User: What surface does this nanobody cover on its target, 5-carboxymethyl-2-hydroxymuconate isomerase from Roseobacteraceae?

Target: MPLLSITVHQDIWPACQEDLTEALPAIRQMLCEKLAVGQEFASLTITPVFGLPDQIKVNGDLRVLGKESRGPEVLQDVAEALQTLLSKAASSHASVRITTMNPATYMAKR

Starting binder: QLQLVESGGGLVQAGGSLRLSCTASGRVKYMGWFRQGPGKEREFVARINVIDGRTYYADSVKGRFTISRDNAKNTLYLQMNSLKSEDTAVYYCAARGFLSSPGEVPEYSWGKGTRVTVSS

The two are predicted to dock like this:
């Protein structure tokens, strides 16, 4: 179950909020293809934030359930694709991080 | 493919005004201005949603700059008032059209830029 949280610094929020929103379908499609999940299992959100003016202004924080099929090469490929899509849509450099969750201790209620 | 032609850059004294123009050669949904100062990354200045006229500004230019568009001429304007030395930059016109499929992300076309120099 991919959970993507996108944060956007207040300085660029007016410039890119609609572009990022319009990019969400493409980002979801990429995540679902590379992680082999149905679209109903991917959750994507965008939140405007305050932050320091000299820090990276777009951040993608992706949580995925750990699987043998999701080794380091797959996750690196996802991180690179996600960074590209976010950076293009925001017209600003994006940072991406991925956290794998342990299936033995993971719990979700939909 | 969008073609963008900027004009109106030049040298101006601090406190002065300039108006930039940009003409686009195709259908657009958003048009706007970015700038790149010496030794700095390109930054957002202002943009307009061509469909509903909604405008967006960077905090650093609010109250001083006004973006507008002549729909008949497909021409974008940036009126820059109360110019400061920190407004010195190459100003780029940017525009994007409509997404044609769900797998696309927005992608901007860029002009070659017009230089604005603000002297004290």
């Amino acid at each position: 179950m991919p959970l993507l949280s996108i944060t956007v610094h207040q300085d660029i929020w007016p410039a890119c909020q609609e572009d990022l929103t319009e990019a969400l379908p493409a980002i979801r499609q990429m995540l679902c293809e590379k992680l082999a999940v149905g679209q109903e299992f991917a959750s994507l959100t965008i939140t405007p934030v305050f932050g320091l003016p000299d820090q990276i202004k777009v951040n993608g924080d992706l949580r995925v359930l750990g699987k043998e099929s999701r080794g380091p090469e797959v996750l690196q490929d996802v991180a690179e694709a996600l960074q590209t899509l976010l950076s293009k849509a925001a017209s600003s450099h994006a940072s991406v991080r991925i956290t794998t969750m342990n299936p033995a201790t993971y719990m979700a209620k939909r | 493919q969008l073609q963008l032609v900027e004009s109106g850059g030049g040298l101006v004294q601090a406190g002065g005004s300039l108006r930039l123009s940009c003409t686009a050669s195709g259908r657009v949904k958003y048009m706007g201005w970015f700038r790149q100062g010496p030794g700095k990354e390109r930054e957002f200045v202002a943009r307009i949603n061509v469909i509903d006229g909604r405008t967006y500004y960077a905090d650093s230019v609010k109250g001083r700059f006004t973006i507008s568009r002549d729909n008949a001429k497909n021409t974008l304007y940036l009126q820059m008032n109360s110019l400061k030395s920190e407004d010195t930059a190459v100003y780029y016109c940017a525009a994007r059209g409509f997404l044609s499929s769900p797998g696309e992300v927005p992608e901007y076309s860029w002009g070659k830029g017009t230089r604005v120099t603000v002297s004290s």

Model: It covers a mostly helical patch, where the target's acidic Glu18, Asp19 and Glu22 lie between Ala15 and Ala23, with Leu85 and Lys88 nearby. Numbering runs sequentially along each chain, not by an antibody scheme. All structures and binding outcomes here are computed, not measured.

User: What is your best estimate: does S100G/Y108K strengthen, weaken or preserve binding?

Model: Preserves it, by this estimate. Tyr108 packs against and hydrogen-bonds to target Asp19. Lysine instead forms a salt bridge there and a hydrogen bond to target Ser91, apparently an even trade. Position 100 makes no lasting contact either way. The starting design stays.

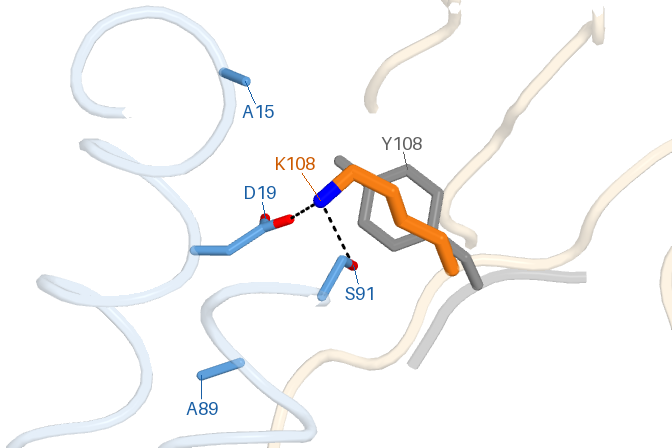
Y108K beside target Asp19 and Ser91, with the old side chain gray, the new one orange and target residues blue. Here and below, any dashes link polar atoms that lie close in one sampled model; the description keeps to bonds found in a majority of the models.

User: Does L99H/V105D/P106Y improve complementarity at the interface?

Model: No, predicted binding worsens. Leu99 rests on target Glu22, Val105 on target Ala23, Leu85 and Lys88, and Pro106 on the acidic helix. The candidate cannot be placed reliably, though a charge at 105 plausibly suits its largely nonpolar surroundings poorly.

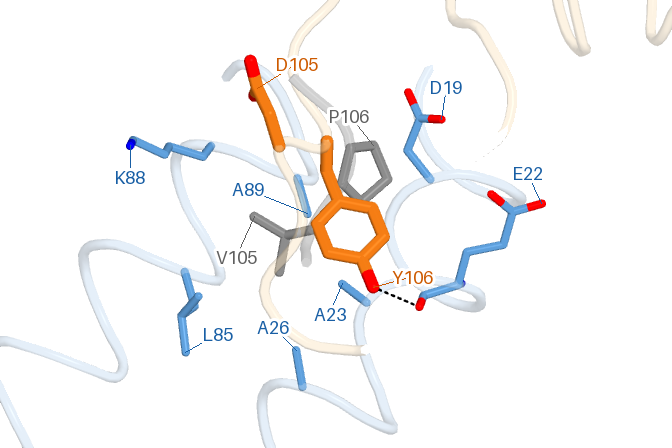
P106Y and V105D near target Asp19, Ala23, Leu85 and Lys88.

User: Good or bad for binding: R47T/Y108L?

Model: Bad, in the prediction. Arg47 hydrogen-bonds to the backbone of target Ala15 and pairs with target Asp19, which Tyr108 also holds. The new contacts are uncertain, but threonine lacks arginine's reach and charge.

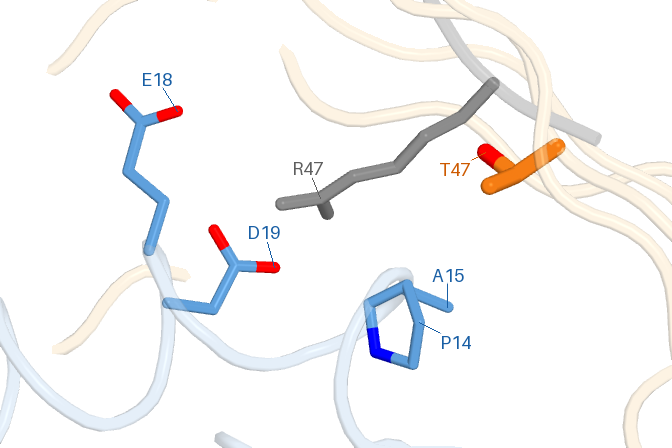
R47T near target Ala15 and Asp19.

User: Does R47L/P106N/E107D reduce binding?

Model: Yes, it is predicted to. Leucine cannot keep Arg47's salt bridge, and the other mutations alter residues lying against the target's acidic helix and Lys88. Without a dependable structure, the blame cannot be divided.

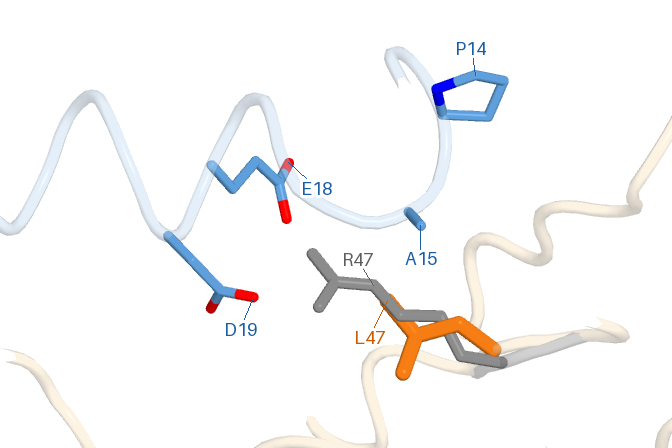
R47L overlaid on the earlier pose, near target Ala15 and Asp19.

User: Would you expect K29A/L99R/P106T to strengthen, weaken or preserve binding?

Model: Weaken it, by this estimate. All three original residues touch target Glu22, Lys29 through a salt bridge. Losing that charge pair is a possible cause, although the candidate's placement is unresolved.

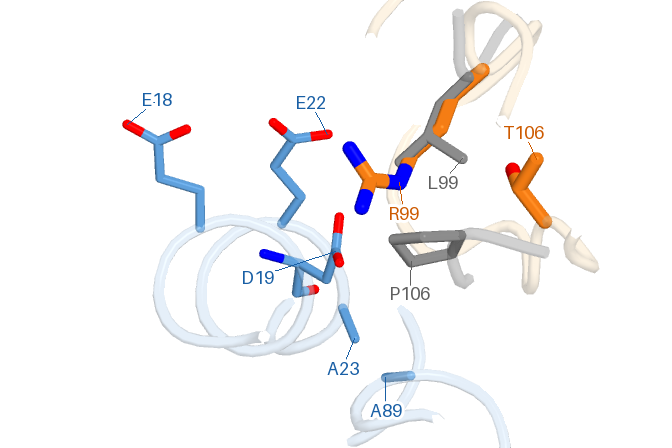
P106T and L99R overlaid on the earlier pose, near target Asp19, Glu22 and Ala23.

User: Does R54I/Y108R make the interface more complementary?

Model: No, computed binding is about unchanged. Arg108 forms a salt bridge with target Asp19 and hydrogen-bonds to the target's Ser91 and Ala15 backbone. However, Ile54 gives up the bridge to target Glu18, and binder Arg47 loses its own to Asp19. Gains and losses seem to cancel, so the start remains the best design so far.

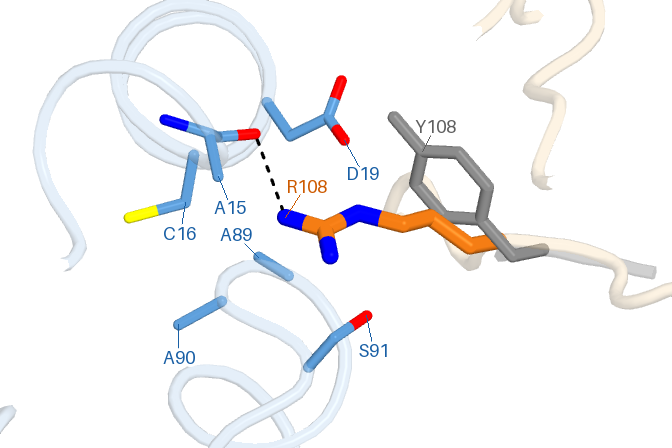
Y108R near target Ala15, Asp19 and Ser91.

User: Is R47H/V105I good or bad for binding?

Model: Bad, as modelled, with no trustworthy arrangement to inspect. Histidine, shorter and mostly neutral, probably cannot replace Arg47 at target Asp19. Isoleucine might also crowd Val105's spot against target Leu85.

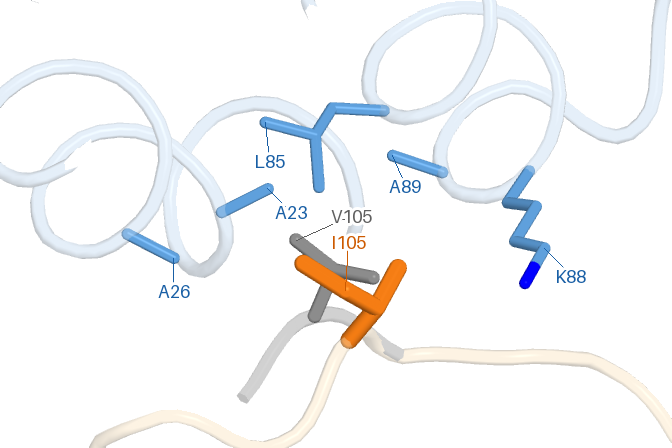
V105I near target Ala23, Leu85 and Lys88.

User: Does Y56F/E104Y reduce binding?

Model: Yes, predicted binding falls. Phenylalanine lacks the hydroxyl through which Tyr56 bonds to target Glu18, while Glu104 only grazes target Ala26. The missing hydroxyl or the added bulk at 104 could matter, but the new geometry is uncertain.

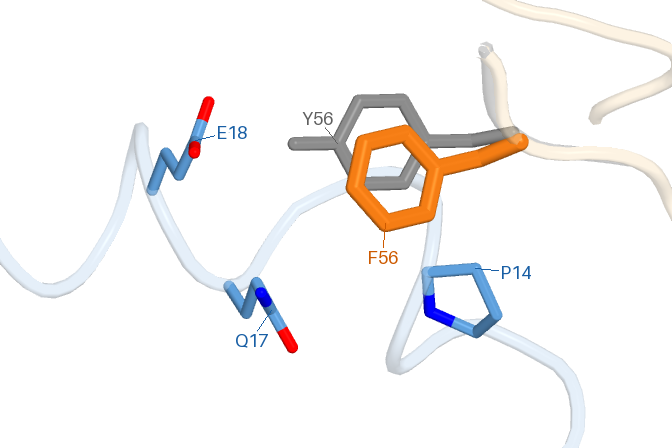
Y56F overlaid on the earlier pose, near target Pro14, Gln17 and Glu18.

User: Your best estimate for Y30R/G103F/Y108L: stronger, weaker or preserved binding?

Model: Much stronger, by this estimate. Tyr30 engages only target Glu18, whereas Arg30 forms salt bridges with target Glu18, Asp19 and Glu22. Phe103 settles against target Gln29, which glycine hardly reaches, and Leu108 gives up the hydrogen bond to Asp19. Binder Asn49 and Val105 gain packing on target Glu18 and Ala89, respectively. Arginine suits the acidic cluster, but no mutation is isolated here. This becomes the best design so far.

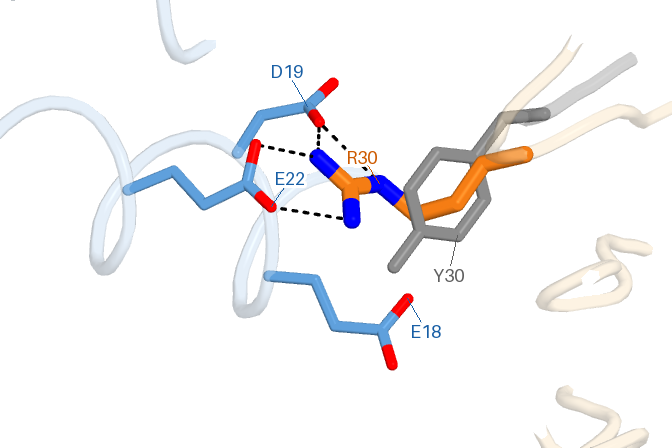
Y30R beside target Glu18, Asp19 and Glu22.

User: Does F103S/P106T improve complementarity from there?

Model: Yes, predicted binding improves, although Ser103 loses the packing on target Gln29 and Thr106 leaves the acidic helix. Binder Arg96 trades its bridge to target Glu22 for packing on target Asp19 and a hydrogen bond to the target's Lys88 backbone. Removing the rigid proline may let the loop settle differently. Both mutations carry forward.

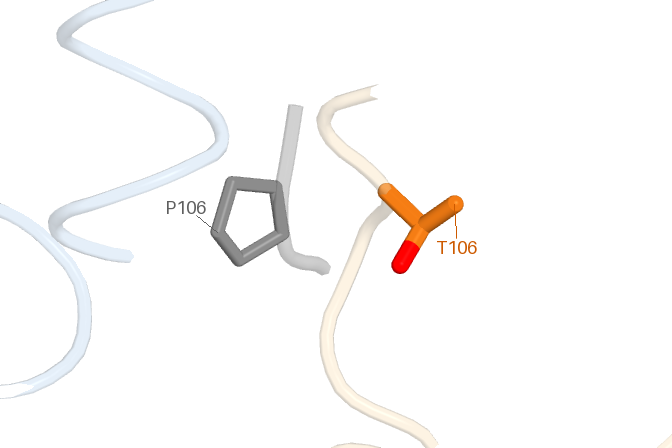
P106T, with the old binder overlaid on the new pose and no target residue close enough to draw.

User: Good or bad for binding: G97V/L99R?

Model: Good, in the prediction, and both are kept. Position 97 has no stable target contact before or after. Leu99 has none by now either, and Arg99 only brushes target Glu22. Binder Arg30 regains a bridge to target Glu18 that the previous step loses. Direct contacts explain little, so a stiffer loop or longer-range attraction is only a guess.

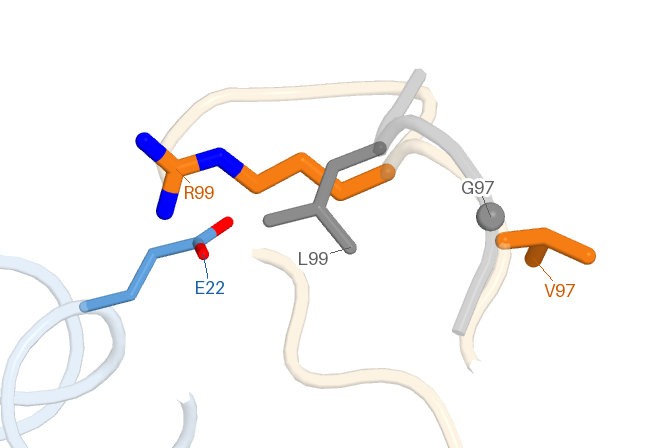
L99R and G97V with target Glu22.

User: Does R96Y/R99K reduce binding?

Model: Yes, sharply, as computed. Arg96 links target Asp19 to the backbone of target Lys88 and Ala89, which tyrosine is unlikely to manage. That seems a likelier cause than the conservative swap at peripheral position 99, though no reliable complex emerges.

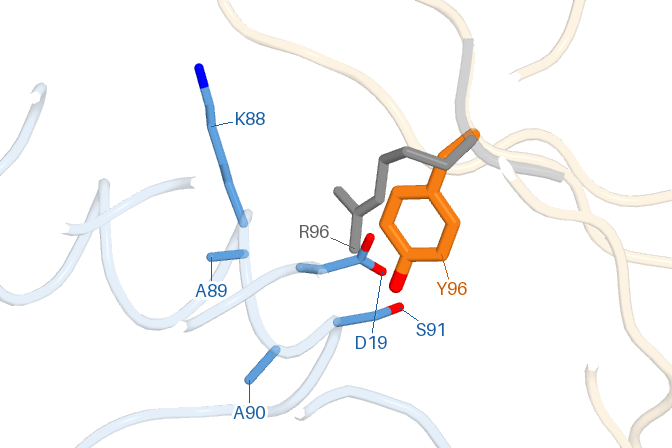
R96Y overlaid on the earlier pose, near target Asp19, Lys88 and Ala89.

User: Do you estimate that R54E/S103R strengthens, weakens or preserves binding?

Model: Weakens it, by this estimate. Arg103 goes beyond serine's light touch to pack on target Gln29 and pair with target Glu33. But Glu54 replaces a salt bridge with a negative charge beside target Glu18, and that repulsion probably outweighs the gain.

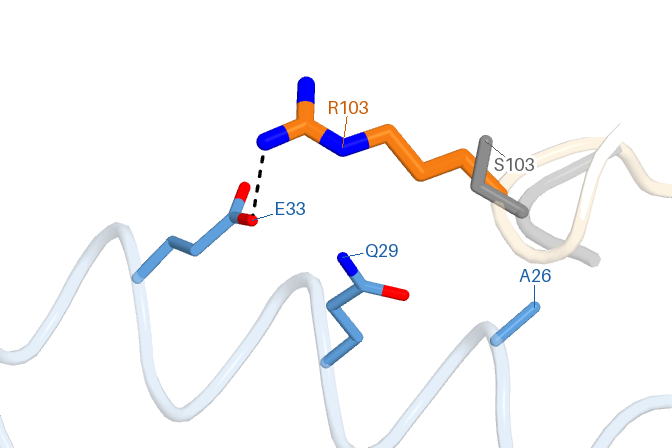
S103R near target Ala26, Gln29 and Glu33.

User: Does R30Y/S103T improve the fit to the target?

Model: No, modelled binding stays about level. Tyr30 loses the salt bridges but lies across target Glu18, Asp19 and Glu22, hydrogen-bonding to the last, while Thr103 meets target Gln29. Charge at 30 thus appears dispensable in this setting. Neither mutation is kept.

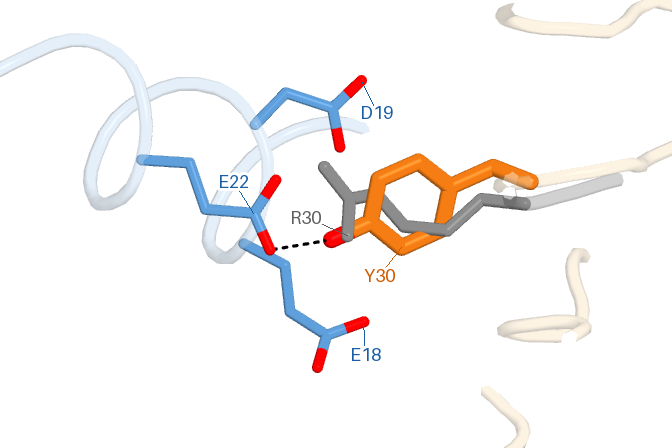
R30Y beside target Glu18, Asp19 and Glu22.

User: Is R30Y/N49S/V97S good or bad for binding?

Model: Very bad, by prediction. Here Tyr30 holds only target Asp19, and the shorter Ser49 loses asparagine's hydrogen bond and packing with target Glu18. Position 97 stays out of contact. Since the previous candidate tolerates Tyr30, the loss may come from N49S, an indirect effect of V97S, or the combination.

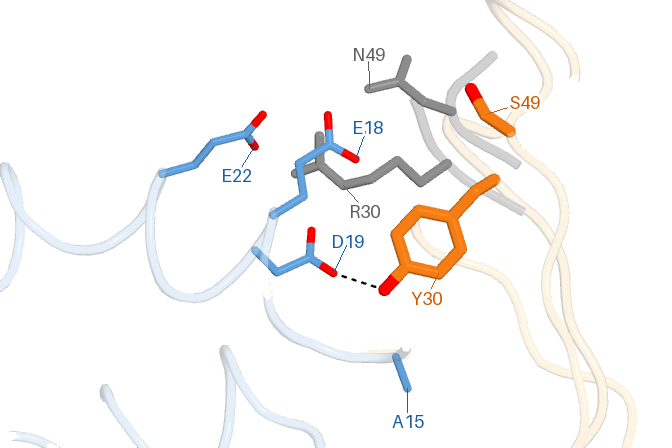
R30Y and N49S near target Glu18, Asp19 and Glu22.

User: Does R54Q/Y56L/R99T reduce binding?

Model: Yes, a large drop is predicted. Gln54 loses the salt bridge to target Glu18. Leu56 still touches target Pro14 but loses tyrosine's packing on target Gln17 and Glu18, along with its hydrogen bond. Thr99 slips out of contact. Binder Arg47 picks up a bridge to Glu18, apparently too little to compensate.

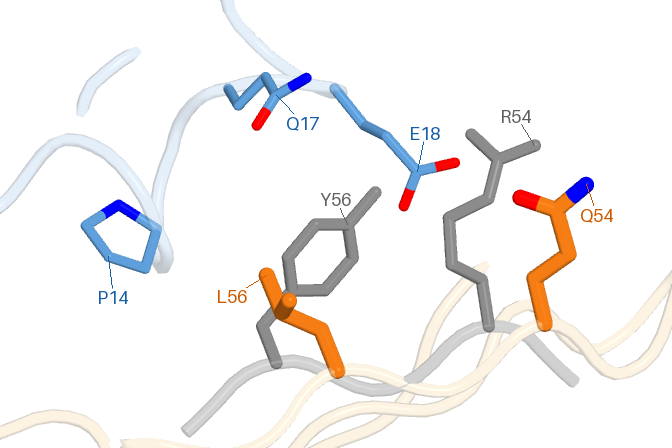
Y56L and R54Q near target Pro14, Gln17 and Glu18.

User: Would R96I/V105T strengthen, weaken or preserve binding?

Model: Weaken it greatly, by this estimate. Isoleucine's side chain cannot make Arg96's salt bridge or hydrogen bonds, and threonine brings a hydroxyl where Val105 nestles against target Leu85, Lys88 and Ala89. Either could hurt, and the new contacts are unresolved.

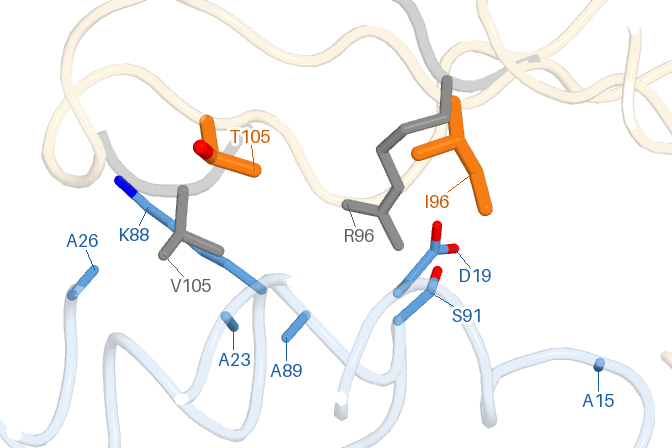
R96I and V105T overlaid on the earlier pose, near target Asp19, Lys88 and Ala89.

User: Does R54K/R96E improve complementarity?

Model: No, predicted binding is far worse, with no convincing placement. Lys54 keeps the charge that pairs with target Glu18, but Glu96 reverses the one facing target Asp19, making it the likelier culprit.

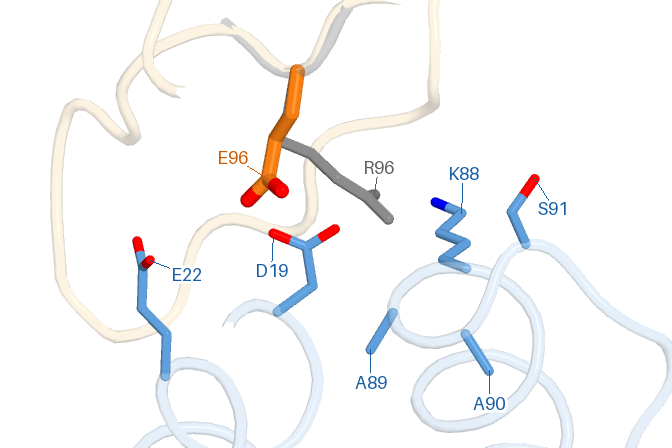
R96E overlaid on the earlier pose, near target Asp19, Glu22 and Lys88.

User: Which design is best overall?

Model: The one carrying Y30R/G97V/L99R/G103S/P106T/Y108L. It is predicted to bind far better than the start, with moderate confidence in its interface.

Final binder: QLQLVESGGGLVQAGGSLRLSCTASGRVKRMGWFRQGPGKEREFVARINVIDGRTYYADSVKGRFTISRDNAKNTLYLQMNSLKSEDTAVYYCAARVFRSSPSEVTELSWGKGTRVTVSS

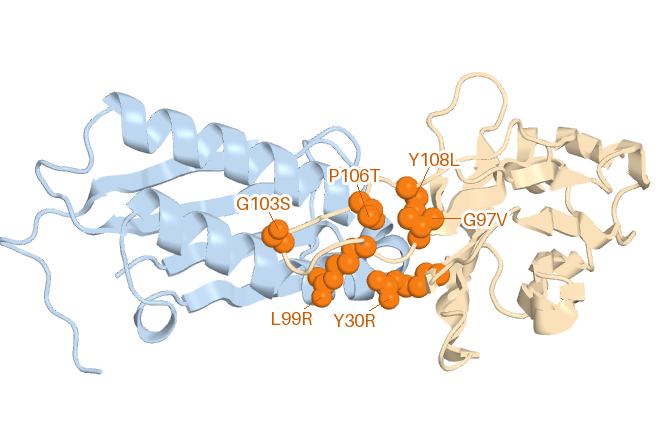
The final complex, with the target pale blue, the binder pale orange and side chains that differ from the start as orange spheres.

User: What does this target want from a binder?

Model: The predictions favor positive charges and hydrogen-bond donors around the target's Glu18, Asp19 and Glu22. On the binder, that means Asn49, Arg54 and Tyr56 facing Glu18, Lys29 facing Glu22, and Arg47 and Arg96 holding both Asp19 and the target backbone. Arg30 spans all three acids, though tyrosine can serve in some settings. A compact nonpolar Val105 suits the patch at target Leu85, while binder positions 103 and 108 accept varied side chains.

The predictions disfavor acidic residues at binder positions 54 and 96, and stripping away the partners of target Glu18. Every candidate that replaces Arg47, Tyr56, Arg96 or Val105 fares worse. Those mutations always come with others, so each role is an inference, but the predictions favor keeping all four.